Sequence changes in a nanobody against the OTU domain of viral protein 232R

The site on the OTU domain of putative ubiquitin thioesterase 232R, from Invertebrate iridescent virus 3, posed a mixed chemical problem. Aromatic and aliphatic side chains on its helices and strands lay among charged and polar groups, so a binder had to cover nonpolar surface while leaving those groups access to water or a partner.

Target sequence: YTVKQVSGDGNCLFRSVCKSIRALRGEKFTHRQLRQMVVDYLRENPEFLQVYLEYVARQRDNSLPSTEQYLSEMSKCGTWGDLICLKTLSEILKVQFNLLILNTKQFQMVSSQDDYPDVIPLGYIDNYHYTSLVPI

Starting nanobody: EVQLVESGGGLVQPGRSLTLSCAASGFISSNYIMGWYRQAPGKQRELVAAILDFEKFYADSVKGRFTISRDNAKNSIYLQMNSLRPEDTALYYCAADDLGKKDADYWGQGTQVTVSS

A model of the two together, with the target as the first chain:
Amino acid sequence: YTVKQVSGDGNCLFRSVCKSIRALRGEKFTHRQLRQMVVDYLRENPEFLQVYLEYVARQRDNSLPSTEQYLSEMSKCGTWGDLICLKTLSEILKVQFNLLILNTKQFQMVSSQDDYPDVIPLGYIDNYHYTSLVPI
Amino acid sequence: EVQLVESGGGLVQPGRSLTLSCAASGFISSNYIMGWYRQAPGKQRELVAAILDFEKFYADSVKGRFTISRDNAKNSIYLQMNSLRPEDTALYYCAADDLGKKDADYWGQGTQVTVSS
Repeated sequence: YTVKQVSGDGNCLFRSVCKSIRALRGEKFTHRQLRQMVVDYLRENPEFLQVYLEYVARQRDNSLPSTEQYLSEMSKCGTWGDLICLKTLSEILKVQFNLLILNTKQFQMVSSQDDYPDVIPLGYIDNYHYTSLVPI
Repeated sequence: EVQLVESGGGLVQPGRSLTLSCAASGFISSNYIMGWYRQAPGKQRELVAAILDFEKFYADSVKGRFTISRDNAKNSIYLQMNSLRPEDTALYYCAADDLGKKDADYWGQGTQVTVSS
């Protein structure tokens, strides 16, 4: 794989997934569509988000966004996608993501279930956004 | 059924290091947040560190001193505790929370860490 550092506009996770899904399955999504699909799924399945947000709050001053505040912000174009967005895309699209963690050079599988057959490679930079890995 | 077993606690002097280990038996899916909590006498249990895949969460009081890690092949998490202070003295618990289930929390029995001169 060839890795590119990305100074993102907050949409890089969704753009990377769009490109990979189009290449893998011929399905055409915009990054805005994928973002909204994630928001809609989490709104209809709040347990998935609630546990995650509790951990975010526990490590901060307990200024926890409500589920609705999180979803309202995540629906905006340019809001940075996070791990829960990626796990939700795994559930919606029935794929696993194989992340190359760029600062450790290690791979990490991210998925909602361990048995999906399709695997999409992505790059991840700590404290930065996701990027597509260039195929070999 | 998941069981969590902690190890590595003990008595140490301030400024020293300890490594805690937590081994899970049974299936732990990628949807579990695993982590370390601690409870000092007379205080509420508090989060120390947690890990979900590659994402790590730390309490402010331990940032820069403690490091959580996960070894999926061994079904284990670790807490490296450096520069220990007397206020780190507590019973440390391993826990696992399932993102997809409200009632799938698992807890270990705890391992004592005592930091004293």

Nothing was measured: every structure was predicted, and every outcome was inferred from those predictions. Residues were numbered sequentially along each chain, without an antibody numbering scheme.

In the starting model, binder residues from the framework and all three complementarity-determining regions (CDRs) surrounded target Y55. CDR2 also reached target L83, K87 and the neighbouring strands, while CDR3 lay against the helix bearing target E47 and F48. Each variant was made from, and compared with, the best design so far, called the parent sequence.

(1) The change N31T replaced a CDR1 asparagine that rested against target S112. The variant scored level with the parent sequence and was not kept. Threonine touched the same serine, which suggested that either small polar side chain could serve here.

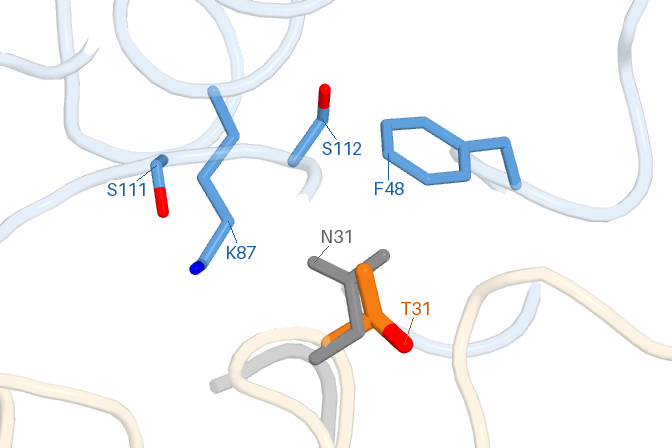
N31T near target F48, K87, S111 and S112, with the old side chain in gray, the new one in orange and target residues in blue. Here and below, any dashes link polar atoms that lie close in one sampled model; the description keeps to bonds found in a majority of the models.

(2) In CDR1, I33V shortened an isoleucine that lay against target Y55. This variant was expected to be a weaker binder and was dropped. Its placement on the target was too uncertain to assign contacts, although the missing carbon may have left the tyrosine ring less well covered.

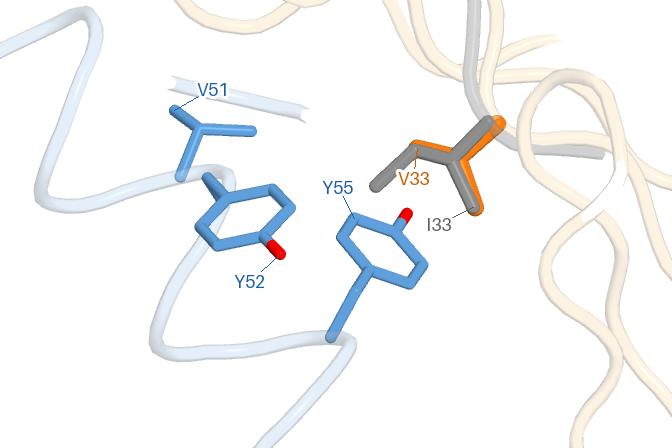
I33V with target V51, Y52 and Y55.

(3) D97P replaced a CDR3 aspartate that both touched target Y55 and hydrogen-bonded to it. The variant scored below the parent sequence, which was retained. No reliable binding arrangement emerged. Proline cannot supply the side-chain hydrogen bond and also restricts the backbone, so either effect could have been responsible.

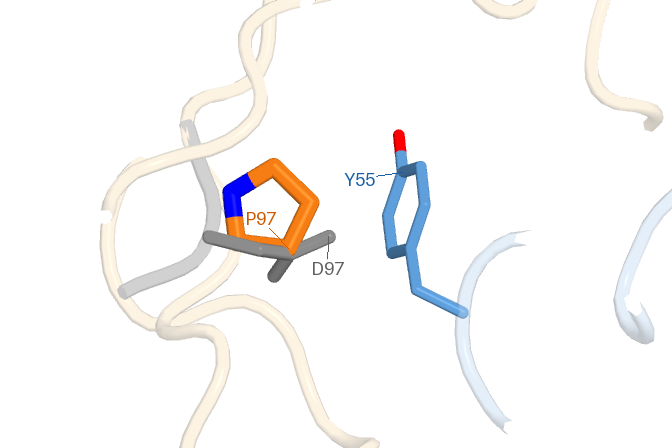
D97P beside target Y55, with the old binder overlaid on the new pose.

(4) L99V and G100F were made together in CDR3. Binder L99 had contacted target F48, V51, Y52 and K87, whereas G100 had no consistent partner. The pair scored slightly above the parent sequence, and both changes were carried forward. Valine touched only target F48, while the new phenylalanine lay against F48, K87 and S112. The ring plausibly buried surface that glycine could not, but this variant alone did not separate the two changes.

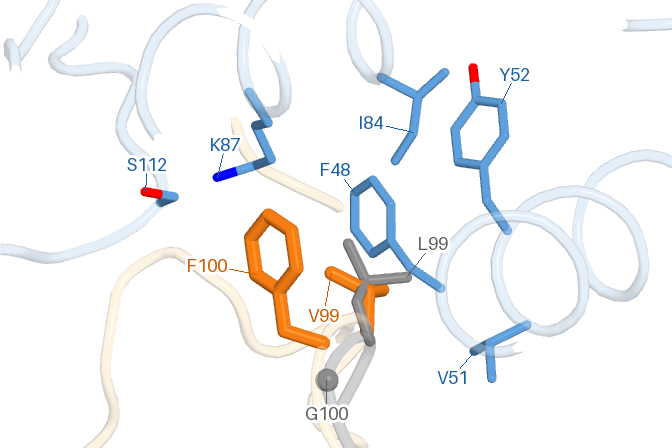
L99V and G100F among target F48, V51, Y52, I84, K87 and S112.

(5) V99L restored leucine in place of the valine that touched target F48. The score was essentially unchanged, and valine stayed. Leucine reached target V51, Y52 and K87, while binder F100 lost its contact with K87. Since either aliphatic residue served, the preceding slight gain probably came from G100F.

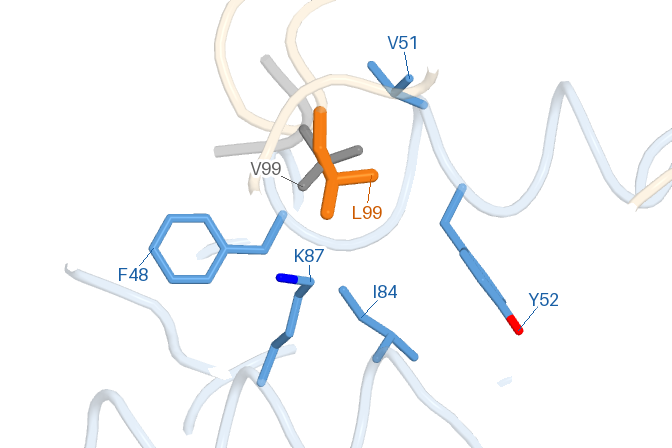
V99L with target F48, V51, Y52, I84 and K87.

(6) F100M exchanged the CDR3 ring lying against target F48, K87 and S112 for a flexible thioether chain. A weaker binder was expected, so phenylalanine remained. Methionine kept only the F48 contact, and binder S30 and N31 lost hydrogen bonds to target D114 and the S112 backbone, respectively. A broad, rigid ring seemed better able to span the gap between the target's helix and loop.

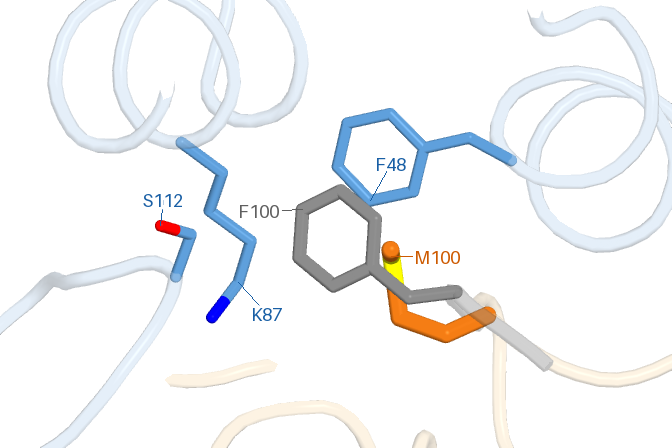
F100M with target F48, K87 and S112.

(7) K56T in CDR2 was combined with V99L in CDR3. The lysine had only grazed target Q59, and the valine had touched target F48. The variant scored about the same as the parent sequence, and neither change was adopted. Threonine likewise made only marginal contact with Q59, and leucine again met target V51, Y52 and K87. Hydrogen bonds elsewhere were both gained and lost, and binder position 56 appeared to contribute little.

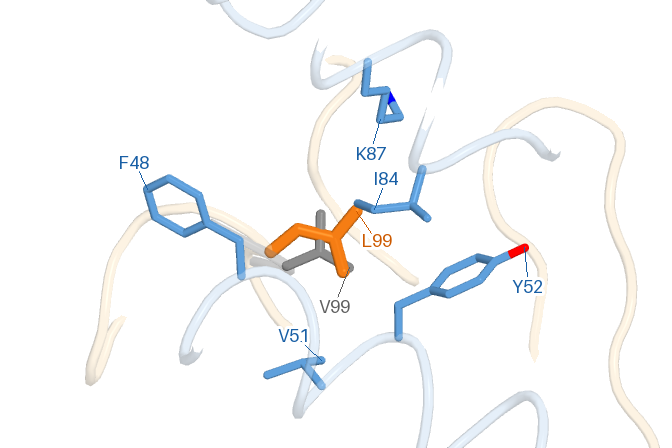
The V99L change of this pair, with target F48, V51, Y52, I84 and K87.

(8) K102S removed the long, positive CDR3 side chain that rested on target E47. Predicted binding was comparable, and the parent sequence stood. Serine made no lasting contact, while binder D60 gained a salt bridge to target R60 and a backbone hydrogen bond with target Q59. Either the lysine had added little or these distant gains offset its loss.

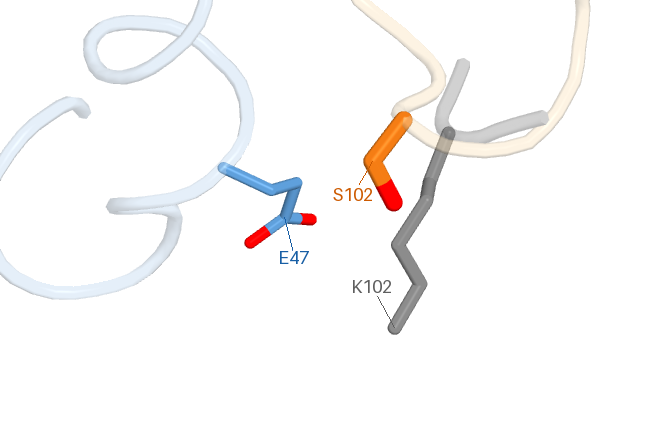
K102S beside target E47.

(9) K102R replaced the same lysine next to target E47 while preserving its charge. This variant scored above the parent sequence and took its place. Arginine formed a salt bridge with target E91 and a hydrogen bond to the backbone of target S112. Its longer reach and multiple hydrogen-bond donors probably allowed interactions that neither lysine nor serine had made.

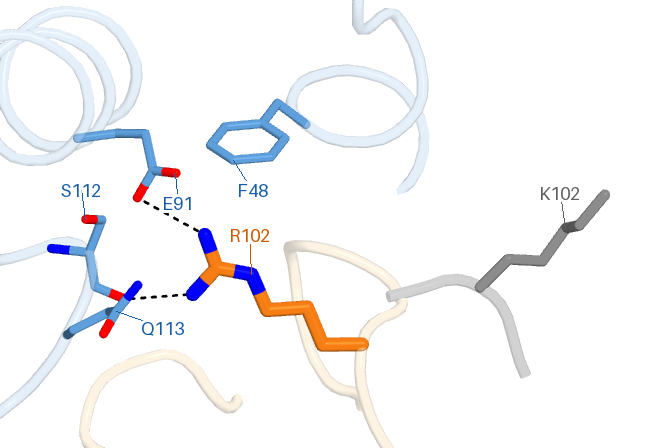
K102R with target F48, E91, S112 and Q113, the old binder superimposed on the new pose.

(10) K101I altered the adjacent CDR3 lysine, which lay along target E47, Q50 and V51. It made no appreciable difference to the score and was not kept. Isoleucine touched the same residues, suggesting that these contacts depended more on the lysine's hydrocarbon portion than on its charge.

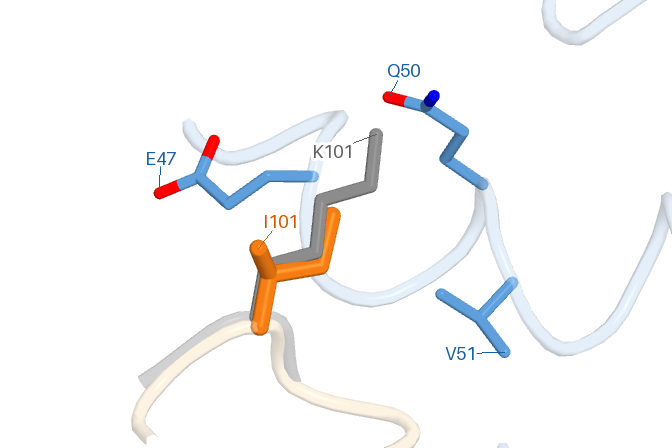
K101I with target E47, Q50 and V51.

(11) In CDR1, S30N replaced a serine that hydrogen-bonded to target D114. The variant scored on a par with the parent sequence, so serine was retained. Asparagine bonded instead to the backbone of target M109, and its own backbone bonded to target K87. One polar arrangement had apparently been traded for another of similar value.

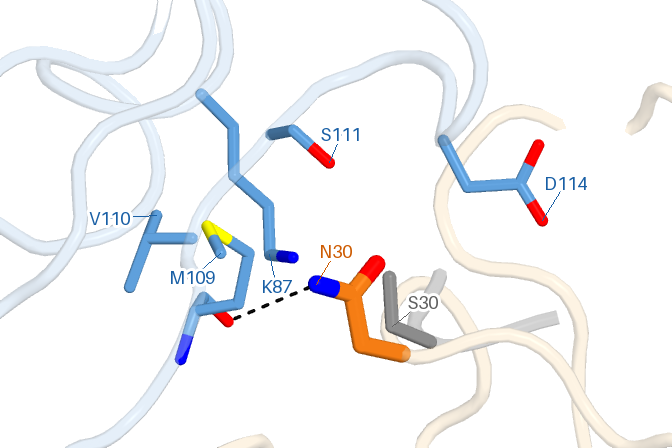
S30N with target K87, M109, V110, S111 and D114.

(12) F54M changed the CDR2 phenylalanine seated against target L83 and the strand residues L99, Q108, V110 and Y124. The result was expected to be a stronger binder and became the parent sequence. Methionine kept all these contacts except V110 and added none, so the contacts alone did not explain the gain. A less bulky, nonaromatic side chain may have fitted this largely hydrophobic patch more comfortably.

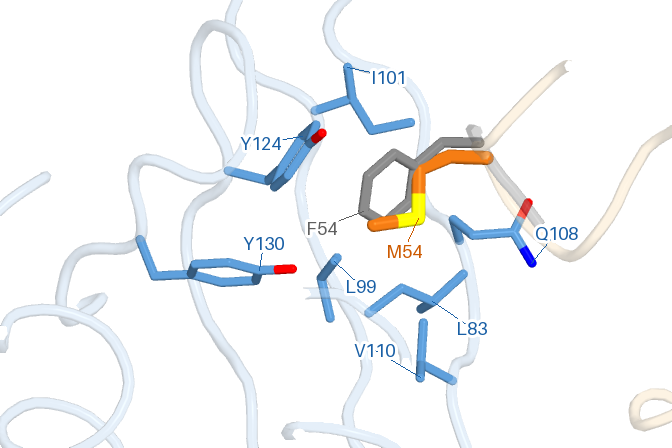
F54M with target L83, L99, I101, Q108, V110, Y124 and Y130.

(13) D98Y replaced a CDR3 aspartate that scarcely reached target V51. The variant scored above the parent sequence, and the change was carried forward. Tyrosine had equally little contact with the target, but binder F100 gained a backbone-to-backbone hydrogen bond with target F48, and binder R102 formed a salt bridge with target E54. Binder N31 and K101 lost some contacts. The benefit was probably indirect, perhaps through a shift in loop shape or the removal of negative charge near an acidic helix.

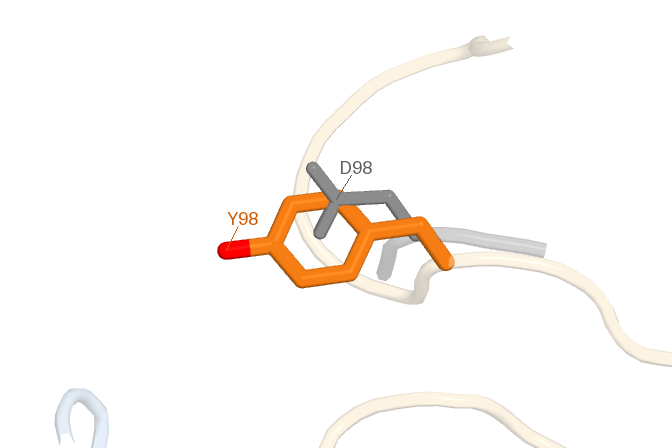
D98Y, with no target residue near enough to be drawn.

(14) N31T in CDR1 was paired with E55V in CDR2. In the parent sequence, binder N31 hydrogen-bonded to target K87 and the backbone of S111 and S112. Binder E55 hydrogen-bonded to target Y52 and Y128 and lay against both tyrosines and L83. The variant scored far below the parent sequence and was discarded. It could not be placed reliably on the target. Because N31T had been neutral earlier, loss of the glutamate's hydrogen bonds was the likelier cause, although the background had changed and E55V was never tested alone.

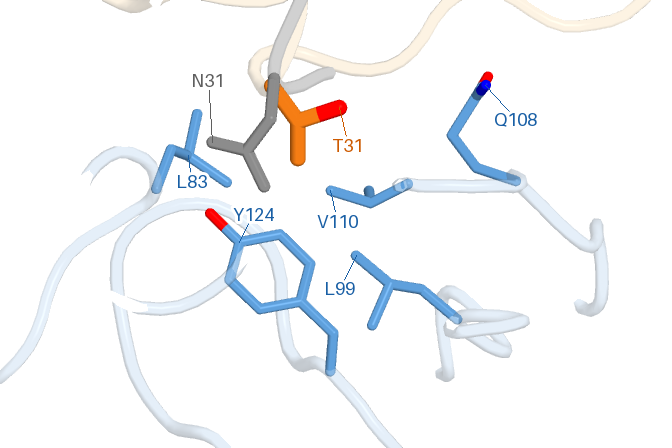
The N31T change of this pair, with the old binder overlaid on the new pose and target L83, L99, Q108, V110 and Y124 drawn.

(15) M54I put a branched side chain in place of the CDR2 methionine touching target L83, L99, Q108 and Y124. Expected binding was about equal, and methionine stayed. Isoleucine lost the L83 contact but held the others, consistent with a patch that accepted medium-sized hydrophobic side chains of either shape.

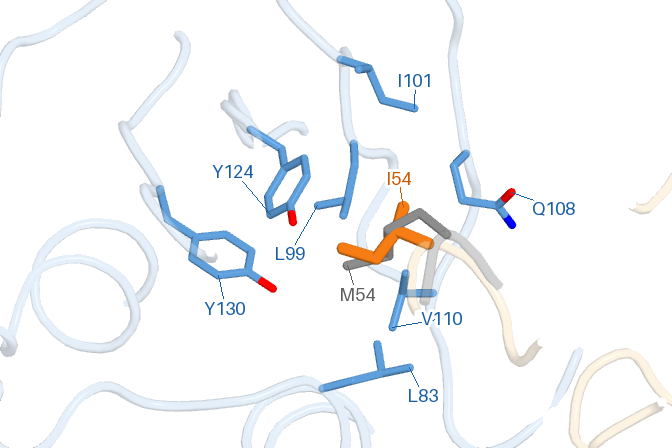
M54I with target L83, L99, I101, Q108, V110, Y124 and Y130.

The best design overall was variant 13, which carried F54M, D98Y, L99V, G100F and K102R. It scored far above the starting nanobody, and its interface was predicted with confidence.

Final sequence: EVQLVESGGGLVQPGRSLTLSCAASGFISSNYIMGWYRQAPGKQRELVAAILDMEKFYADSVKGRFTISRDNAKNSIYLQMNSLRPEDTALYYCAADYVFKRDADYWGQGTQVTVSS

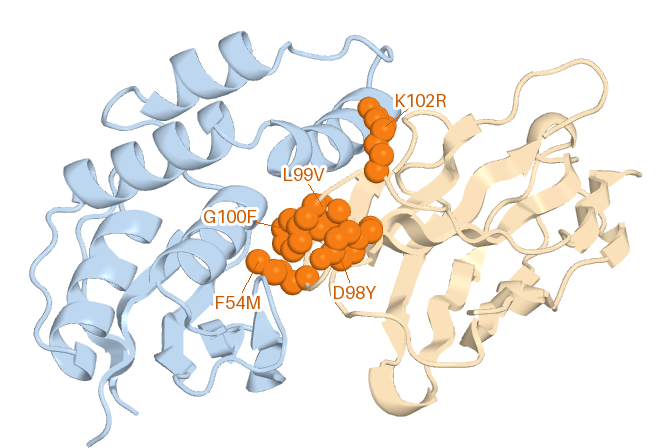
The final complex, with the target in pale blue, the binder in pale orange and side chains that differ from the start as orange spheres.

The predictions favored a binder that kept target Y55 enclosed, with binder I33, L47, A50 and F57 supplying nonpolar contact and Y37 and D97 supplying hydrogen bonds. In CDR2, the best model placed binder L52 against target Y52 and L83, paired binder D53 with target K87, and bonded binder E55 to target Y52 and Y128. Of these binder positions, only 33, 55 and 97 were varied, so the roles of the rest were inferred from contacts alone.

Around this core, the predictions favored methionine or isoleucine at binder position 54, tyrosine over aspartate at 98, valine or leucine at 99, and phenylalanine at 100 against target F48. Arginine was preferred at 102, although its acidic partner differed between models. Binder positions 30, 56 and 101 tolerated the alternatives tried. The changes to avoid, by these predictions, were shortening I33, placing proline at 97, exchanging the F100 ring for methionine, and combining N31T with E55V.